Interface mutations in a minibinder against Bacillus subtilis YaaT

Target, the PSP1 C-terminal domain of stage 0 sporulation protein YaaT: RKVIRVADDRDLLIVEENKQEALSAFDICQKKVIEHGLDMKLVDVEFTFDRNKVIFYFTADGRVDFRELVKDLASIFKTRIELRQI

Starting binder, 83 residues: SRRRLREEADEALSRAARRIQRNGSDEEYELFRRFFRAFRRFLDYGDEEPVEEIGRLAREIARLSGNPELLSLLEIFRELRSQ

Folding the sequences together gives this model.
């Protein structure tokens, strides 16, 4: 008897859910950036496929002290936070 | 090589992002965000679905900003696709 796996359809649903959560995470992070007065612009957010990490892509014209931002994001998302400068 | 082209693409993206952060309008910023996401889908996953979108976004940003960096990316993009 063949085991029918719905891999493609389920994988597409997971990818879509991760995209929707990334959109929400973008909005949350942008509000926190404004709240902390950080001189940076958030460009994109991506959850890794396994959801062990969320990556926030940003640009800045200098060094940014994002220690408080990372604390807030880690508290909200309960996962590893990576900020990656473009 | 493919590795060198990817490094050149990443550097051009970084320069464009910094210019938009310093001097870009909200419209340019939102267009760049769409461009960045589409371009990374291609770079990271080989996703060719957004090829036309990438071209259109780069040209619109260049028109609004006078910033040719994203047009140079289209040449790099075409080279990466040919490999």
């Amino acid at each position: 008897r063949k085991v029918i796996r719905v891999a493609d359809d389920r994988d597409l649903l997971i990818v879509e859910e991760n995209k929707q959560e990334a959109l929400s995470a973008f909005d949350i992070c942008q509000k926190k950036v404004i709240e902390h007065g950080l001189d940076m612009k958030l460009v994109d957010v991506e959850f890794t496929f396994d959801r062990n990490k969320v990556i926030f892509y940003f640009t800045a014209d200098g060094r940014v002290d994002f220690r408080e931002l990372v604390k807030d994001l880690a508290s909200i998302f309960k996962t590893r936070i990576e900020l990656r400068q473009i | 090589s493919r590795r060198r082209l990817r490094e050149e693409a990443d550097e051009a993206l970084s320069r464009a992002a910094r210019r938009i952060q310093r001097n870009g309008s909200d419209e340019e910023y939102e267009l760049f965000r769409r461009f960045f996401r589409a371009f990374r889908r291609f770079l990271d996953y080989g996703d060719e679905e957004p090829v036309e979108e990438i071209g259109r976004l780069a040209r619109e940003i260049a028109r609004l900003s006078g910033n040719p960096e994203l047009l140079s990316l289209l040449e790099i993009f075409r080279e990466l696709r040919s490999q």

The target site comprised strand residues K41, L42, V43, D44, E46, Y57 and T59, loop residues D39, M40, A60, D61 and I86, and helical F26. The binder met this partly hydrophobic, partly acidic surface with helix 1 (S14, A17, Q21, R22) and helix 2 (Y29, F32, R33, F36, R40, D44, Y45). All structures and binding changes here were computed predictions, not experimental observations. Each design was made from and compared with the template, the best binder so far, initially the starting sequence.

S14D+Q21D put two carboxylates on helix 1. Binder S14 had hydrogen-bonded to the backbone of target I86, while Q21 had hydrogen-bonded to target D39 and rested against K41, T59 and A60. For this variant, predicted binding deteriorated sharply. No reliable pose emerged. Repulsion between the new D21 and target D39 was a plausible cause, though neither mutation was tested alone.

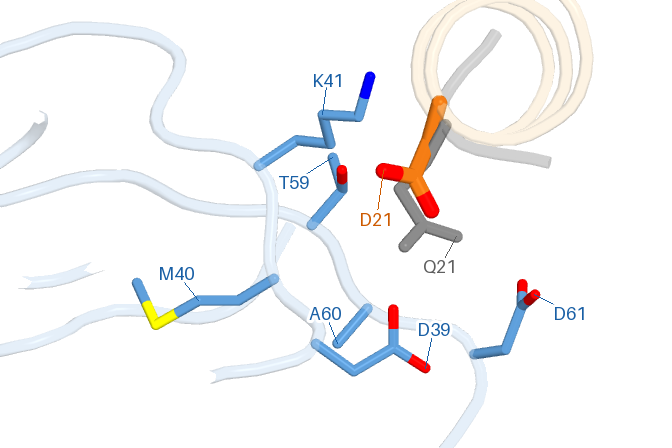
Q21D near target D39, K41, T59 and D61, with the old side chain gray, the new one orange and target residues blue. Each close-up shows one of several predicted models, with close polar atoms joined by dashes; a bond that most other predictions lack is treated as absent in the text.

Y29M+R33W+R40M made helix 2 more hydrophobic. Binder Y29 had touched target K41 and hydrogen-bonded to the L42 backbone. Binder R33 had lain against target F26 and V43, hydrogen-bonding to the latter's backbone, and R40 had met target Y57. Set against the template, the variant's modelled binding was judged far worse. Its placement was uncertain, perhaps partly because the replacements could not reproduce those backbone hydrogen bonds.

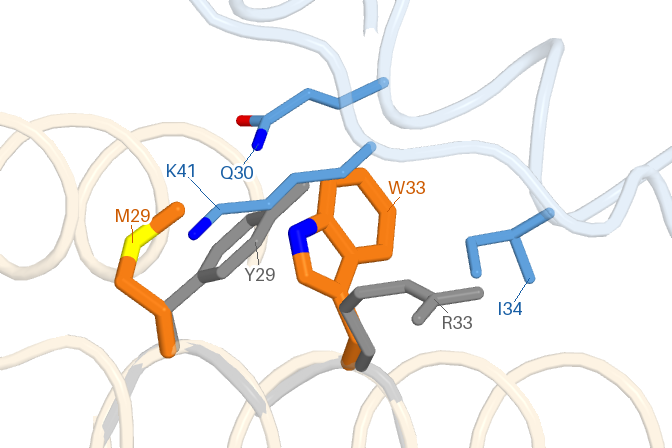
R33W and Y29M with target Q30, I34 and K41, the template overlaid on the variant's pose.

A17H+Q21R+Y29W enlarged three side chains. Binder A17 had nestled against target T59 and I86, while Q21 and Y29 both touched target K41. The computed effect was to reduce binding greatly. No dependable contacts could be read, but the combined bulk may have crowded this patch.

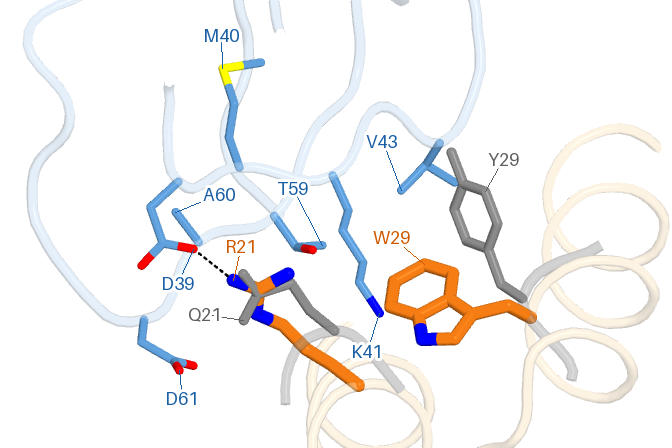
Q21R and Y29W with target D39, K41, V43, T59 and D61.

R22N+R40W replaced two binder arginines: R22, salt-bridged to target D61, and R40, lying against target Y57. On evaluation, this binder was predicted to bind much more weakly than the template. It could not be placed with confidence. Removing positive charge opposite an acidic surface may have contributed.

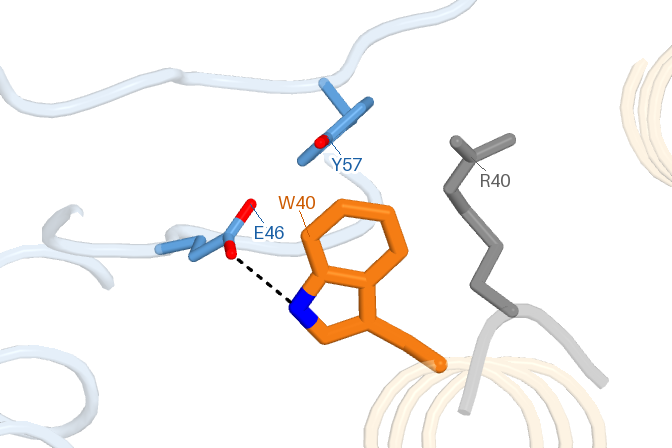
R40W with target E46 and Y57.

R40V alone shortened the binder side chain that had reached target Y57 and sat near the like-charged target R84. Under this variant, interaction with the target was expected to be disfavoured. V40 made no lasting contact. Elsewhere, binder R18 gained a salt bridge to target D61, F32 shifted from target V43 to I86, and A17 lost target T59. Arginine's reach, and perhaps its charge, apparently outweighed any repulsion from R84.

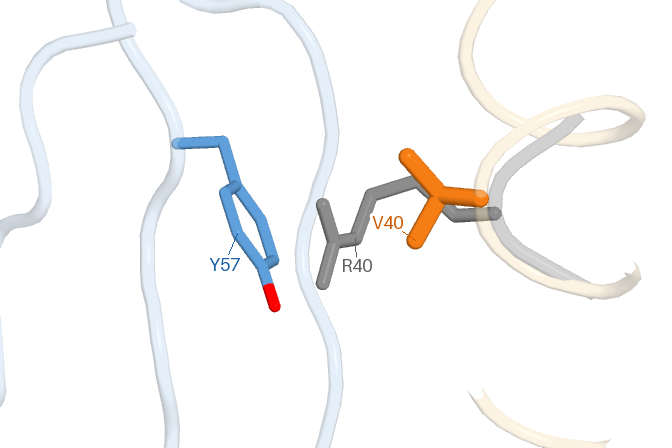
R40V with target Y57.

R18Q+R33W changed an arginine on each interface helix. Binder R18 had only grazed target T59, A60 and D61, whereas R33 had engaged target F26 and V43. The binder ended up binding far worse in the prediction, with no well-defined pose. R33's closer involvement made its loss the likelier cause, although this was not isolated.

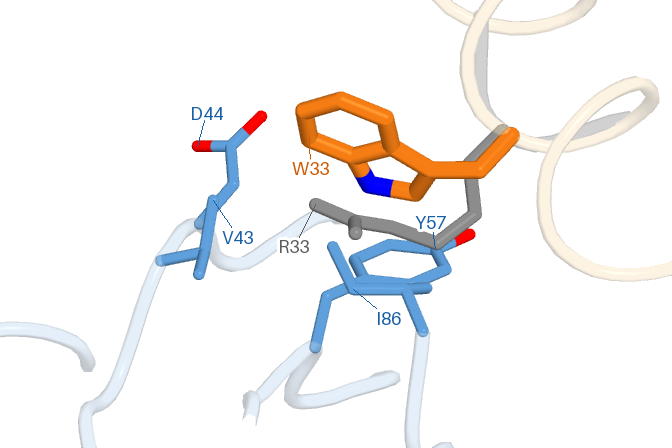
R33W with target V43, D44, Y57 and I86, the template overlaid on the variant's pose.

S14T+R33L+Y45N altered binder residues that had hydrogen-bonded, respectively, to the target's I86 backbone, V43 backbone and E46. For this design, binding probably deteriorated severely, according to the model. The arrangement of the complex was unresolved. Leucine's side chain cannot donate a hydrogen bond and asparagine lacks tyrosine's reach, so either might have mattered.

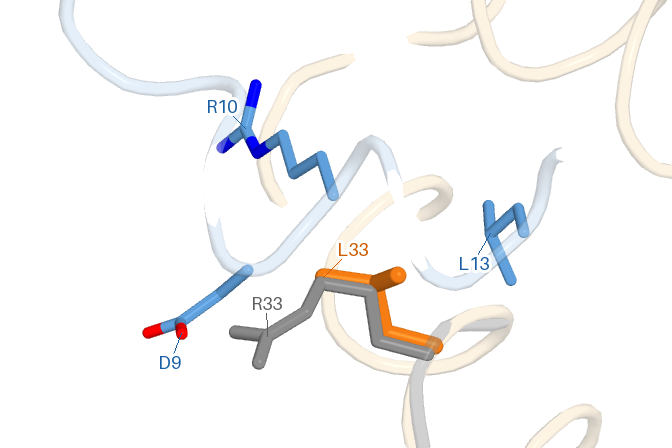
R33L with target D9, R10 and L13, the template overlaid on the variant's pose.

R33I+F36G+R40E ran along one face of helix 2. Between the two arginines, binder F36 had covered target V43, D44, Y57 and I86. Compared with the template, predicted binding was judged much worse, and no trustworthy pose was found. Plausibly, glycine emptied a hydrophobic contact and loosened the helix, while glutamate brought negative charge toward the target's acids.

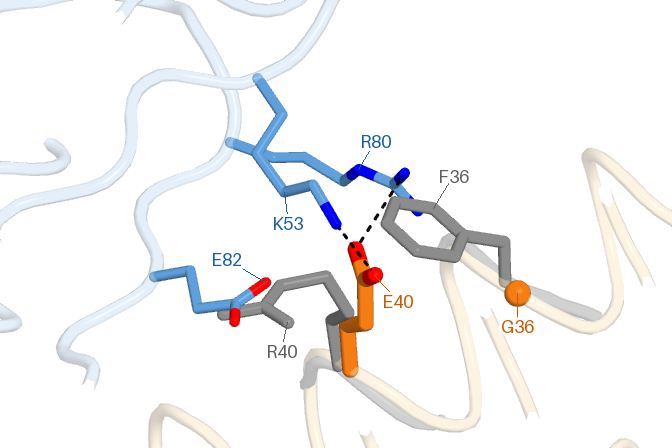
R40E and F36G with target K53, R80 and E82, the template overlaid on the variant's pose.

Q21H+Y29V changed the binder residues against target K41, which had also hydrogen-bonded to target D39 and L42. What this did to modelled binding was reduce it steeply. The geometry was too uncertain to interpret, though short, branched valine seemed a poor substitute for an aromatic ring on a helix.

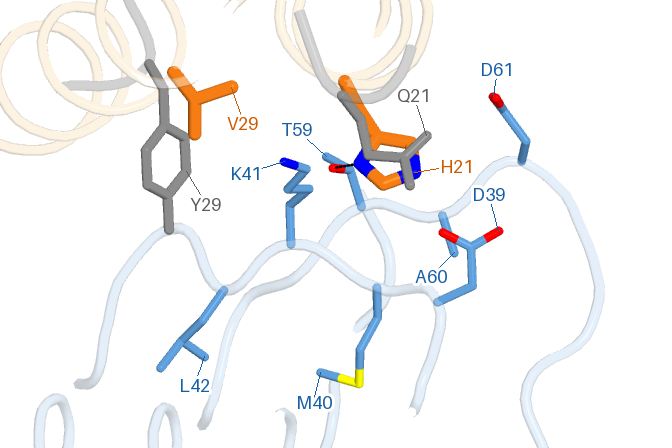
Q21H and Y29V with target D39, K41, L42 and T59.

Y29F+F39Y removed one hydroxyl from helix 2 and added another. Binder Y29 had contacted target K41 and the L42 backbone, while F39 had no consistent target partner. Once evaluated, this binder was predicted to bind more strongly, and it became the template. F29 gave up the hydrogen bond but lay against target K41 and V43, and Y39 stayed off the interface. The ring at 29 thus seemed more useful than its hydroxyl, although an indirect contribution from F39Y remained possible.

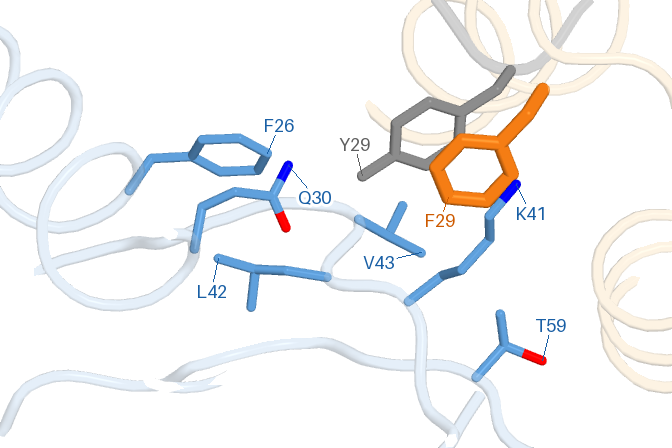
Y29F with target F26, K41, L42, V43 and T59.

D26Y+R33I replaced binder D26, which had only brushed target K41, and R33, the partner of target F26 and V43. Under these mutations, interaction was predicted to be heavily disfavoured. No convincing pose resulted. As with tryptophan and leucine at 33, losing arginine's hydrogen bond to the target backbone was a possible explanation.

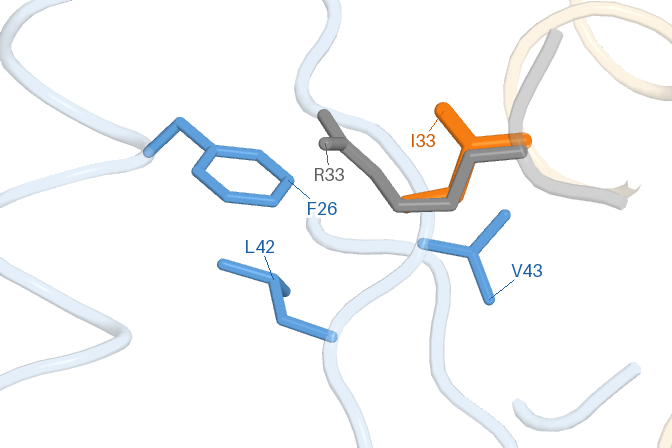
R33I with target F26, L42 and V43.

R3E+Q21K+G55I changed helices 1 and 3. Binder R3 and G55 had no regular target contacts, while Q21 had hydrogen-bonded to target D39 and, in this template, the D61 backbone. The binder ended up with slightly better predicted binding, and all three mutations were carried forward. K21 formed salt bridges with target D39 and D61 and lay along M40, K41, T59 and A60, while binder E3 and I55 remained uninvolved. Binder R18 gained target A60, F29 traded target V43 for T59, L13 lost target I86, and R40 exchanged a hydrogen bond to target Y57 for a salt bridge to target D44. Lysine plausibly suited the acidic loops, but its effect was not isolated. Charge was no guarantee, since the earlier design containing Q21R had fared badly.

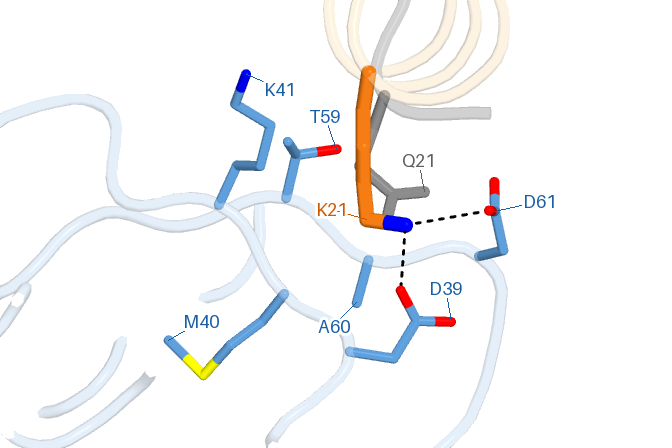
Q21K with target D39, M40, K41, T59, A60 and D61.

A17G+D26E+F36Y changed binder A17, against target T59 and I86; D26, at the fringe of target K41; and F36, over target V43, D44, Y57 and I86. For this variant, predicted binding persisted essentially unchanged, and the template was kept. E26 formed a salt bridge with target K41, but G17 merely skimmed target T59 and Y36 lost target Y57. Among other shifts, binder F29 regained target V43, R33 lost its backbone hydrogen bond, and R37 lost its salt bridge to target D44. Gains and losses may have cancelled.

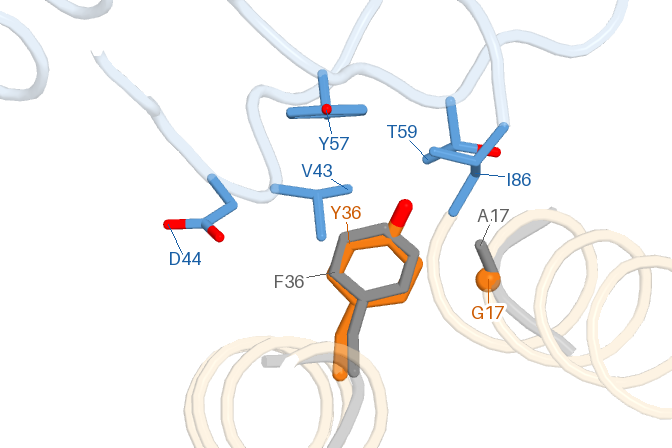
F36Y and A17G with target V43, D44, Y57, T59 and I86.

R37H replaced the helix 2 arginine that had been salt-bridged to target D44. Against the template, its computed binding was judged slightly better, and the mutation was retained. H37 both hydrogen-bonded to target D44 and pressed against it, suggesting that a compact polar ring fitted there a little better than a long, flexible cation.

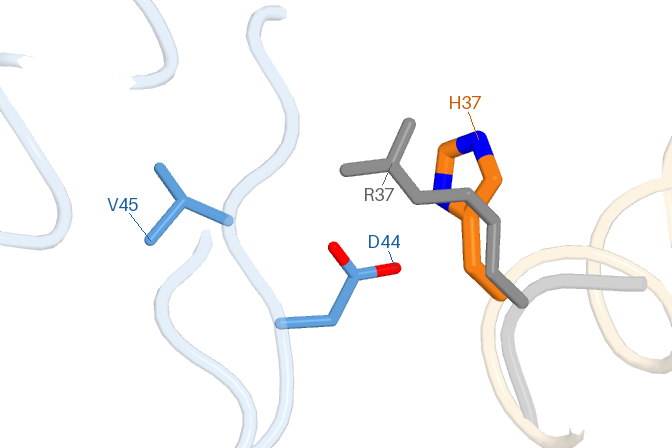
R37H with target D44 and V45.

The best design overall carried R3E+Q21K+Y29F+R37H+F39Y+G55I. It was predicted to bind far better than the start, with a confidently modelled interface. Its sequence was: SRERLREEADEALSRAARRIKRNGSDEEFELFRRFFHAYRRFLDYGDEEPVEEIIRLAREIARLSGNPELLSLLEIFRELRSQ

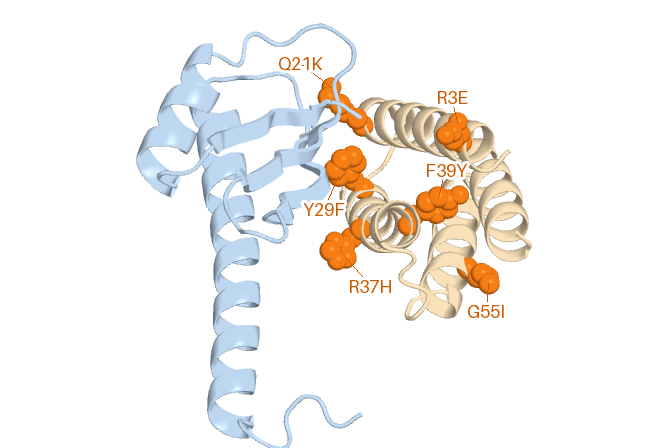
The whole final complex, with the target pale blue, the binder pale orange and side chains differing from the start as orange spheres.

The predictions favoured an aromatic centre bordered by basic and polar side chains. Binder F29 covered target K41 and T59, F32 met target V43, and F36 spanned target V43, D44, Y57 and I86, with tyrosine at 36 tolerated in one combination. On helix 1, K21 paired with target D39 and D61, R22 also paired with D61, and small residues at 14 and 17 sat beside target I86. On helix 2, R33 reached target F26 and the V43 backbone, H37 hydrogen-bonded to target D44, R40 bridged target D44 and E46 while touching Y57, and Y45 hydrogen-bonded to target E46.

The clearest thing to avoid was shortening binder R40 to valine. Every design replacing R33 also fared badly, as did those with methionine, valine or tryptophan at 29, aspartate, histidine or arginine at 21, or glycine at 36. Those warnings came from combined mutations, and only the predicted preferences at 37 and 40 rested on single changes.